# Nanobody design against an SbsA Ig-like domain-containing protein from Flavobacterium

Target: MKKITLDPSIAAVVDIENIAHNERVVINFTSDANWVGDFAFKVYNSEKKNSEIVVVNALIVQDNQMTLTLEPAPQNIPDGTKYYEISSVSTKRLLFKGSLKINR

Starting nanobody (numbered sequentially along the chain): QVQLVESGGGLVQAGGTLKLSCAASGSDLPFLQMAWYRQAPGKQRELVASIFRSGSTYYADSVKGRFTISKDNAENTLYLRMNSLKPEDTAVYYCKAILILDDEVYPYWGQGTQVTVSS

Co-folded model of the target and the binder:
Amino acid sequence: MKKITLDPSIAAVVDIENIAHNERVVINFTSDANWVGDFAFKVYNSEKKNSEIVVVNALIVQDNQMTLTLEPAPQNIPDGTKYYEISSVSTKRLLFKGSLKINR
Amino acid sequence: QVQLVESGGGLVQAGGTLKLSCAASGSDLPFLQMAWYRQAPGKQRELVASIFRSGSTYYADSVKGRFTISKDNAENTLYLRMNSLKPEDTAVYYCKAILILDDEVYPYWGQGTQVTVSS
Repeated sequence: MKKITLDPSIAAVVDIENIAHNERVVINFTSDANWVGDFAFKVYNSEKKNSEIVVVNALIVQDNQMTLTLEPAPQNIPDGTKYYEISSVSTKRLLFKGSLKINR
Repeated sequence: QVQLVESGGGLVQAGGTLKLSCAASGSDLPFLQMAWYRQAPGKQRELVASIFRSGSTYYADSVKGRFTISKDNAENTLYLRMNSLKPEDTAVYYCKAILILDDEVYPYWGQGTQVTVSS
């Protein structure tokens, strides 16, 4: 289990790697407090601010657990290195970001 | 603006079956995800089941094997078939839809339908 202390002013960097193109991966983000509201998962071609968004999805929230389900093939996430962000839908606060690496 | 209308709730004996429906207003809605939540008196609203645009599903541990979520894309209707109902399943059940428009995410909720399971 990996523990990360969230700074309210800075998104946590969590790299997601070694995901196979045809794999289904479930990632849980567990907090000491309940997650409030809805959260968006966005995938970008590069780290640059103006990068093209290639995928948008939503996370499942239950109490203090926020769940990202990754299925690169049916979700049209390209192979190779991409970058992701998880943000609050209502406040736009960026909570998590990092690389997203999908293997062929 | 999307409206969600739940139906199919009611009173049922323990061990019984119910099928909930959630009709979404509009045509060609760009659904990212739809879900069923429930809220029992005095408790927080909890996720029951979800279905993604890809067709993948998620179920809370408390309902796995008993509940089935499905979606009719032609009718824009979300379903929850509930088998082997228990008194602990008593709650108001809410439909939720998450849409994507211009790369932004928009959540919508229904008004809820009551499910009561008697022992």

Binding was never measured; all structures and effects below are computational predictions.

## 1. Positions 96 and 107

Consider p.Lys96Glu with p.Pro107Leu, which greatly worsens predicted binding. In the template, CDR3's Lys96 forms a salt bridge with target Asp38, and Pro107 rests against that same aspartate. The variant has no reliable docked structure. Charge repulsion is a plausible cause, though either mutation could be responsible.

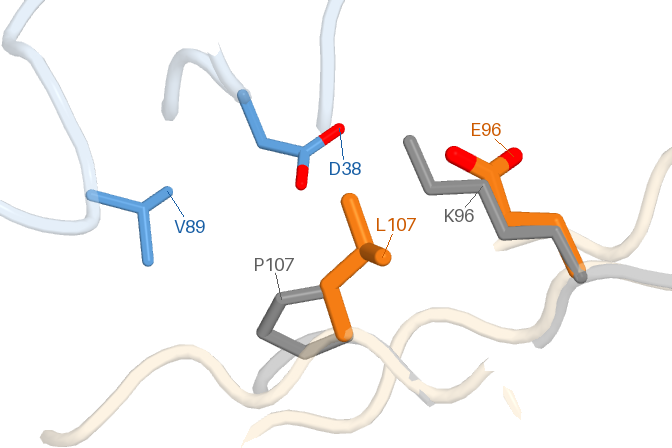
p.Lys96Glu and p.Pro107Leu overlaid on the template pose near target Asp38 and Val89 (old side chains gray, new orange, target blue). Dashes in these pictures mark polar contacts in a single prediction; some don't hold up in repeat predictions, and the text doesn't count them.

## 2. Position 56

With p.Ser56Lys in place, predicted binding is far weaker. CDR2's Ser56 hydrogen-bonds to target Glu71, whereas the lysine variant cannot be placed with confidence. Lysine might seem a good partner for glutamate, but it may be too long here, or repelled by nearby target Arg24.

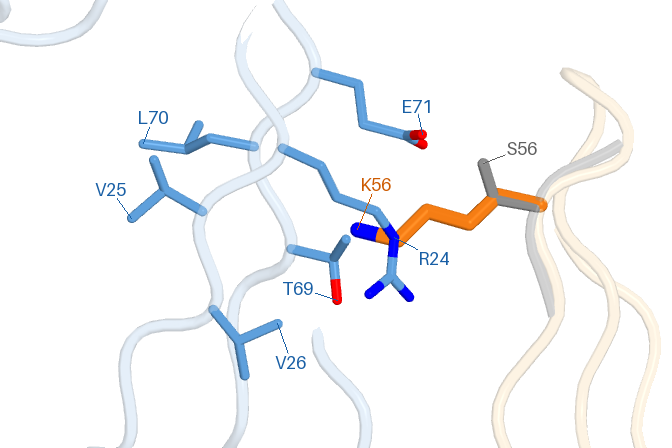
p.Ser56Lys overlaid on the template pose near target Arg24, Thr69 and Glu71.

## 3. Positions 100 and 105

Under p.Ile100Val and p.Val105Arg, modelled binding suffers badly. In CDR3, Ile100 lies against target Val56, and Val105 against target Ala40 and Val89. No dependable complex emerges, perhaps because a long, charged arginine fits poorly on that nonpolar patch.

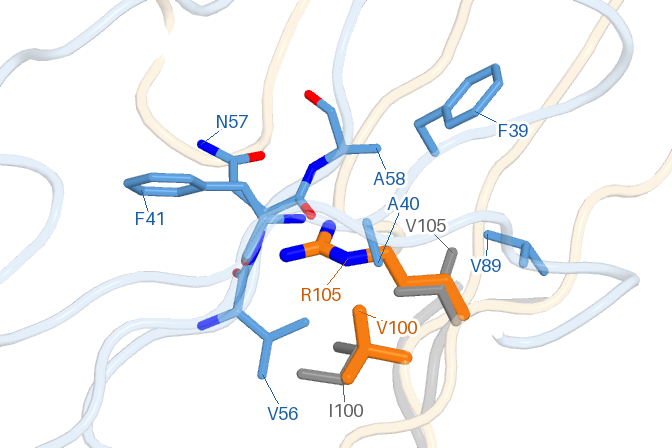
p.Ile100Val and p.Val105Arg overlaid on the template pose near target Ala40, Val56 and Val89.

## 4. Positions 52 and 56

The sequence containing p.Phe52Ser and p.Ser56Arg is predicted to bind far more loosely. It loses the CDR2 ring covering target Ile60 and again replaces Glu71's serine partner with a long cation. Either could explain why its placement is uncertain.

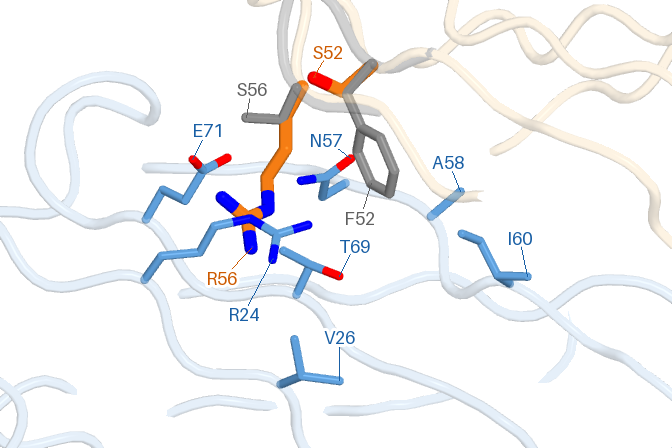
p.Phe52Ser and p.Ser56Arg overlaid on the template pose near target Arg24, Ile60 and Glu71.

## 5. Position 103

Variant p.Asp103Trp roughly matches the template in computed affinity. CDR3's Asp103 touches target Ile53 and hydrogen-bonds through its backbone to target Lys42. Tryptophan gives up that bond but spreads along target Ile53 through Val56, apparently an even trade. The template keeps aspartate.

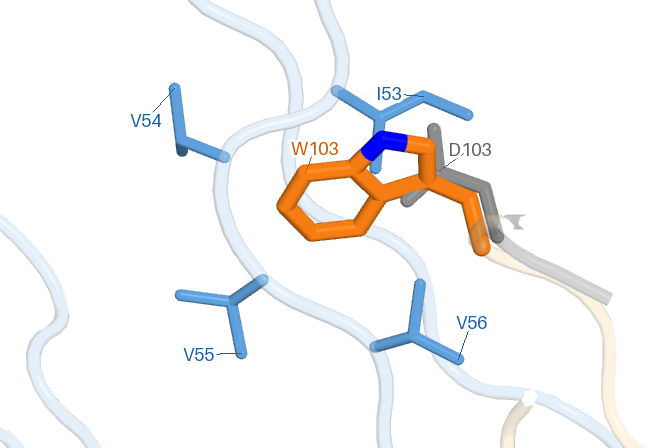
p.Asp103Trp beside target Ile53 through Val56.

## 6. Positions 32 and 54

The change to p.Leu32Phe and p.Ser54Leu seems to do little to predicted binding. CDR1's residue 32 shifts from target Val56 and Asn57 to Asn57 and Ala58. Binder residues 54 and 56 both stop hydrogen-bonding to target Glu71, and Ile98 leaves target Ala58. New contacts, from Ile100 to target Asn57 and Asp103 to target Val56, may compensate. Neither mutation is kept.

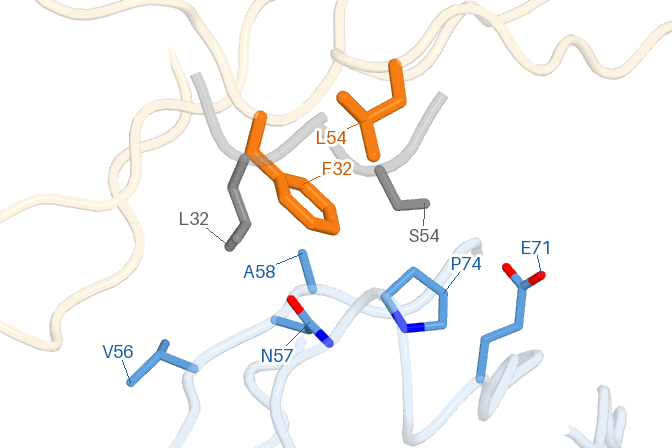
p.Leu32Phe and p.Ser54Leu with target Val56, Asn57, Ala58 and Glu71.

## 7. Positions 104 and 107

Consider p.Glu104Tyr with p.Pro107Gly, which sharply lowers expected affinity. CDR3's Glu104 pairs with target Lys42 and Lys92, and neutral tyrosine cannot replace those salt bridges. Glycine may also loosen the loop. With no credible complex, the two effects cannot be separated.

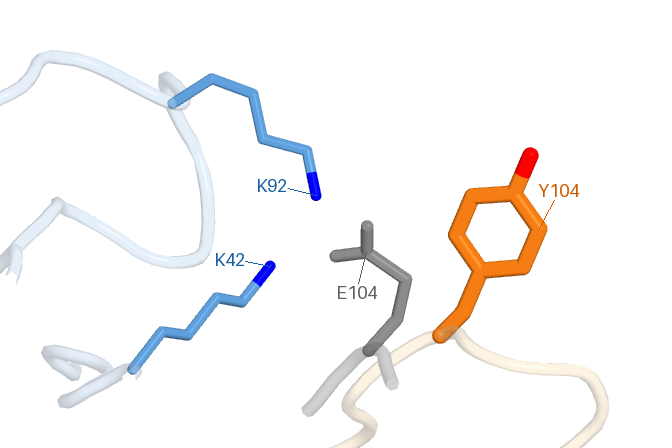
p.Glu104Tyr overlaid on the template pose near target Lys42 and Lys92.

## 8. Positions 33 and 107

With p.Gln33Arg and p.Pro107Arg in place, modelled binding is much weaker. CDR1's Gln33 only grazes target Ala58 and Ile60, while Pro107 meets target Asp38. The variant finds no convincing orientation, so any attraction between arginine and Asp38 is apparently outweighed, perhaps by crowding.

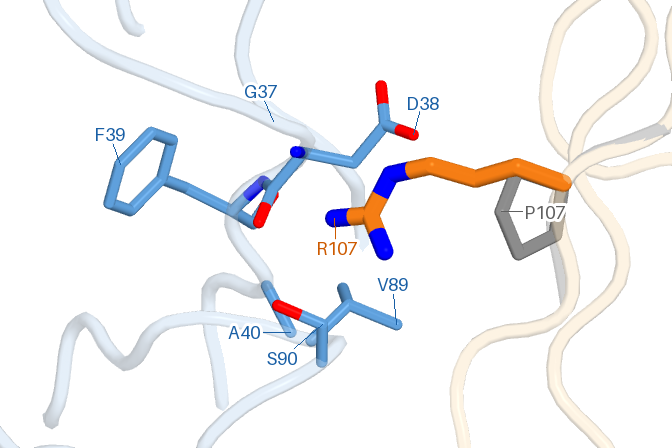
p.Pro107Arg overlaid on the template pose near target Asp38, Ala40 and Val89.

## 9. Positions 32 and 96

Under p.Leu32Lys and p.Lys96Arg, predicted binding suffers. Arg96 preserves the salt bridge to target Asp38, while Lys32 only skims target Val56 and Asn57, where leucine sat snugly. The new charge at 32 or the bulkier arginine could be the cost.

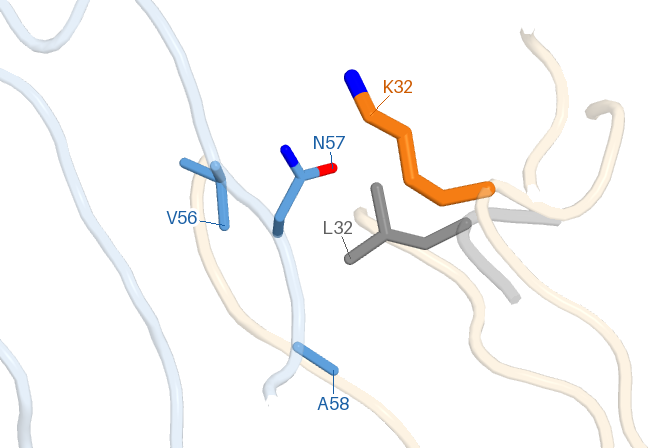
p.Leu32Lys beside target Val56, Asn57 and Ala58.

## 10. Positions 32 and 100

The sequence containing p.Leu32Asn and p.Ile100Val is predicted to bind more tightly and becomes the template. Asn32 also makes only light contact with target Val56 and Asn57, so reduced contact alone is unlikely to explain step 9. Val100 stays against target Val56, and binder Asp103 now joins it. Smaller side chains may let CDR3 settle closer. Valine's acceptability here also points to Arg105 as the trouble in step 3.

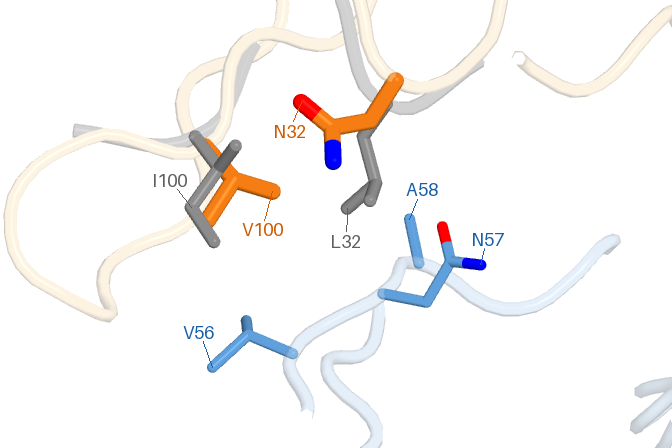
p.Leu32Asn and p.Ile100Val beside target Val56, Asn57 and Ala58.

## 11. Positions 50 and 107

Variant p.Ser50Val with p.Pro107Tyr has far lower computed affinity and no trustworthy docked structure. CDR2's Ser50 abuts target Ile60, and Pro107 abuts target Asp38. Both replacements are bulkier and may not fit.

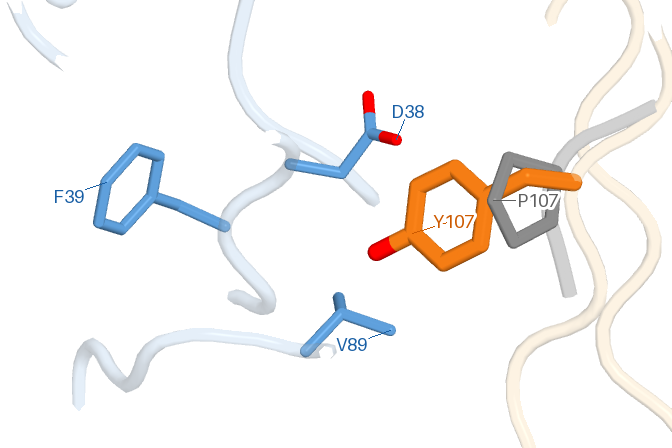
p.Pro107Tyr overlaid on the template pose near target Asp38, Phe39 and Val89.

## 12. Positions 50 and 58

The change to p.Ser50Ala and p.Tyr58Phe seems to help predicted binding, and both mutations enter the template. Each removes a CDR2 hydroxyl beside target Ile60. Ala50 touches it more lightly than serine did, while Phe58 keeps tyrosine's contact and adds target Thr67. Binder Ser54 also reaches target Pro74. Less polarity around Ile60 may contribute, but neither mutation is tested alone.

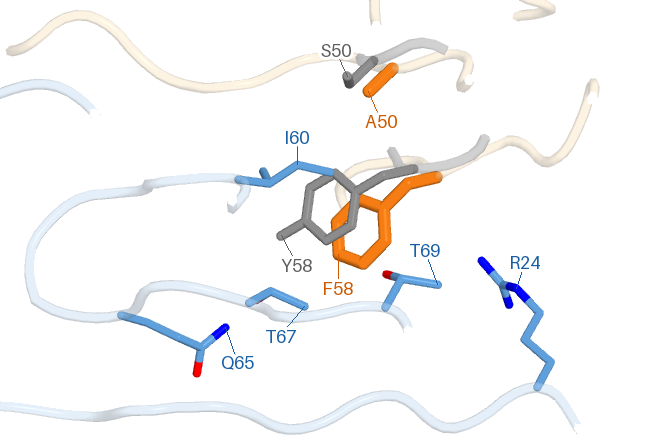
p.Ser50Ala and p.Tyr58Phe near target Ile60, Thr67 and Thr69.

## 13. Positions 32 and 98

Consider p.Asn32Ser with p.Ile98Leu, which worsens modelled binding. Asn32 hydrogen-bonds to target Asn57 in this template, but serine hardly reaches it. Leu98 only brushes target Ala58, which isoleucine fits closely. Binder Gln33 and Thr57 lose hydrogen bonds to target Ala58 and Arg24, respectively, and Pro107 leaves target Asp38, suggesting a wider loosening.

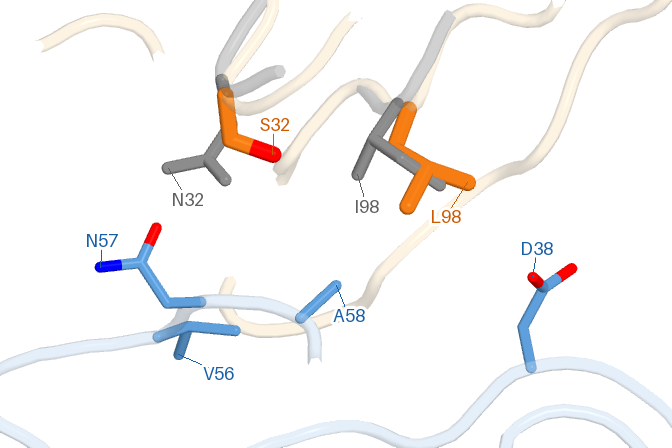
p.Asn32Ser and p.Ile98Leu near target Asp38, Asn57 and Ala58.

## 14. Position 58

With p.Phe58Asp in place, predicted binding is stronger, and the mutation joins the template. The ring's contacts with target Ile60 and Thr67 give way to a salt bridge with target Arg24. Binder Thr57 loses its backbone hydrogen bond to Arg24, while framework Tyr37 gains a bond to the backbone of target Val61. Charge pairing appears to be worth more here than aromatic contact.

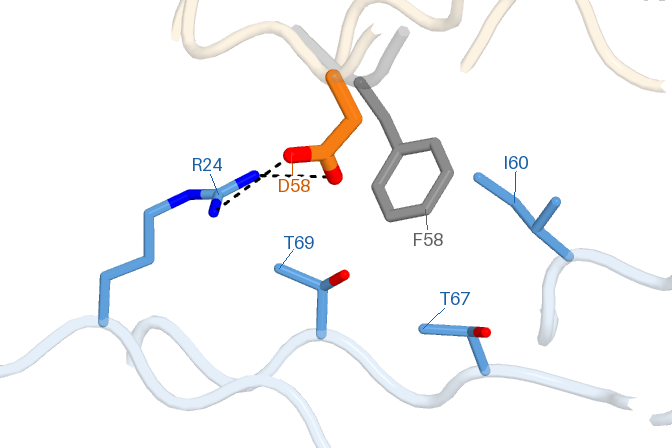
p.Phe58Asp near target Arg24, Ile60 and Thr67.

## 15. Positions 32 and 52

Under p.Asn32His and p.Phe52Lys, computed binding suffers severely. His32 hydrogen-bonds to target Asn57, which Asn32 now only grazes. Lys52, however, abandons target Ile60 and scarcely meets Thr69, both of which phenylalanine covers. Binder Gln33, Tyr37 and Ser54 lose their hydrogen bonds to the target. The missing ring is the likelier cause, consistent with step 4.

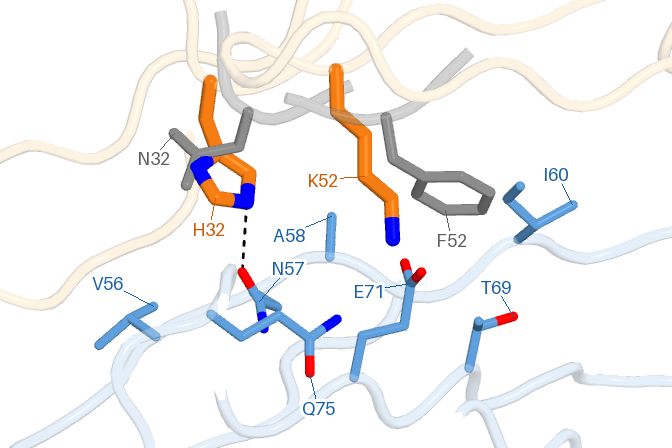
p.Asn32His and p.Phe52Lys near target Asn57, Ile60 and Thr69.

## 16. Positions 33 and 58

The sequence containing p.Gln33His and p.Asp58Gly is expected to bind far more loosely. His33 leans on target Ala58 and Ile60 but lacks glutamine's hydrogen bond to the Ala58 backbone. Gly58 forfeits the salt bridge with target Arg24 and offers no stable contact. Added contact between framework Leu47 and target Gln62 apparently cannot offset these losses.

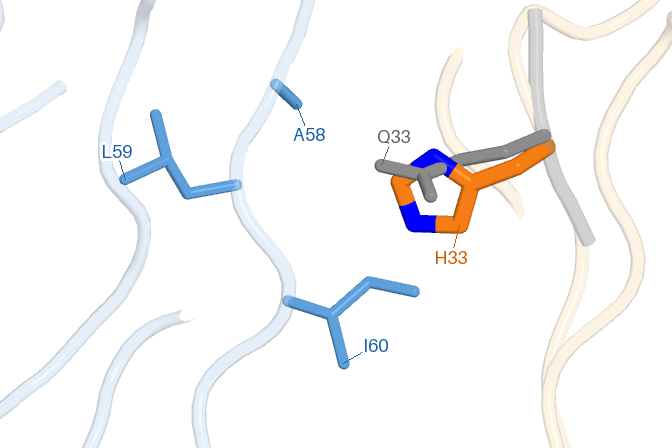
p.Gln33His beside target Ala58, Leu59 and Ile60.

## 17. Positions 58 and 107

Variant p.Asp58Asn with p.Pro107Tyr has much lower predicted affinity and cannot be docked reliably. Asparagine lacks the charge that pairs with target Arg24, and tyrosine again displaces the proline beside target Asp38. Both may matter.

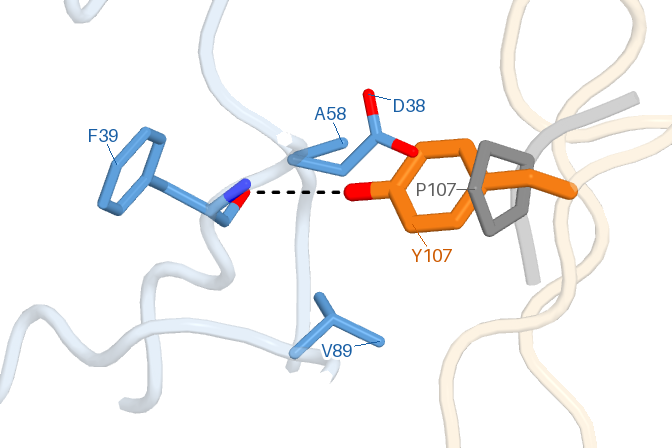
p.Pro107Tyr near target Asp38, Phe39 and Val89.

## 18. Position 32

The p.Asn32Leu change seems to leave modelled binding about the same and is not kept. Leucine sits more firmly against target Asn57, while binder Tyr37 loses its hydrogen bond to target Val61. This neutral reversion hints that Val100 supplied the gain in step 10, although the template has since changed.

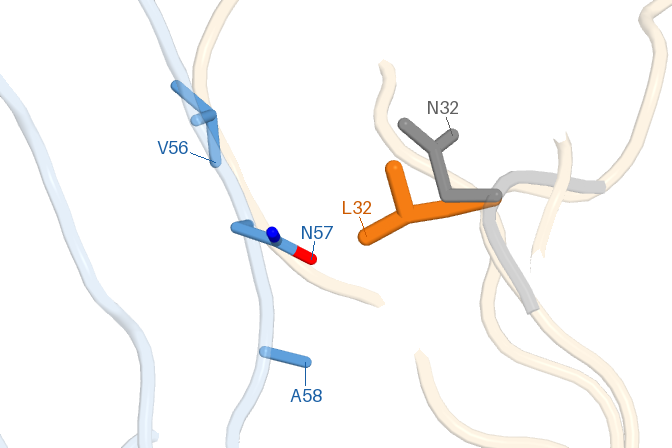
p.Asn32Leu beside target Val56, Asn57 and Ala58.

## Final design and target preferences

The best design comes from step 14. It carries p.Leu32Asn, p.Ser50Ala, p.Tyr58Asp and p.Ile100Val, has a confidently modelled interface, and is predicted to bind far better than the starting nanobody.

Final sequence: QVQLVESGGGLVQAGGTLKLSCAASGSDLPFNQMAWYRQAPGKQRELVAAIFRSGSTDYADSVKGRFTISKDNAENTLYLRMNSLKPEDTAVYYCKAILVLDDEVYPYWGQGTQVTVSS

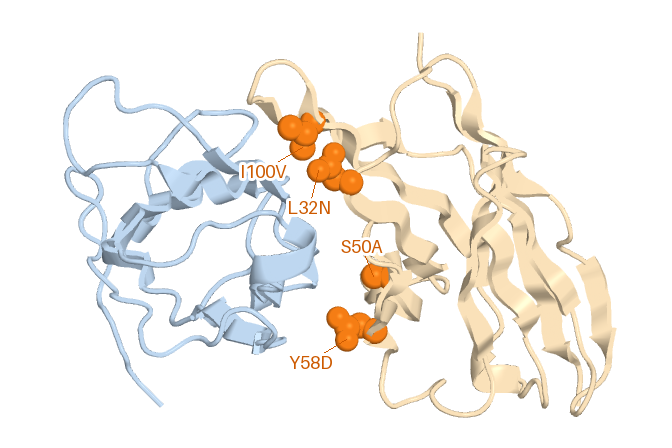
The final complex, with the target pale blue, the binder pale orange and side chains that differ from the start as orange spheres.

The predictions favor complementary charges: binder Asp58 for target Arg24, Lys96 for target Asp38, and Glu104 for target Lys42 and Lys92. Of these, only Asp58 is tested in isolation.

They also favor nonpolar cover, with binder Phe52 and Leu47 on target Ile60, Ile98 on Ala58, Val100 on Val56, and Val105 on Ala40 and Val89. Position 50 appears best kept small. Binder Gln33 bonds to the backbone of target Ala58, and Ser54 and Ser56 to target Glu71, although the serine bonds can be traded for other contacts. Position 32 accepts asparagine or leucine, and 103 accepts aspartate or tryptophan.

The predictions argue against long cations at binder position 56 and probably at 52 and 105. Pro107 is also best retained: every variant replacing it fares far worse, though always alongside a second mutation.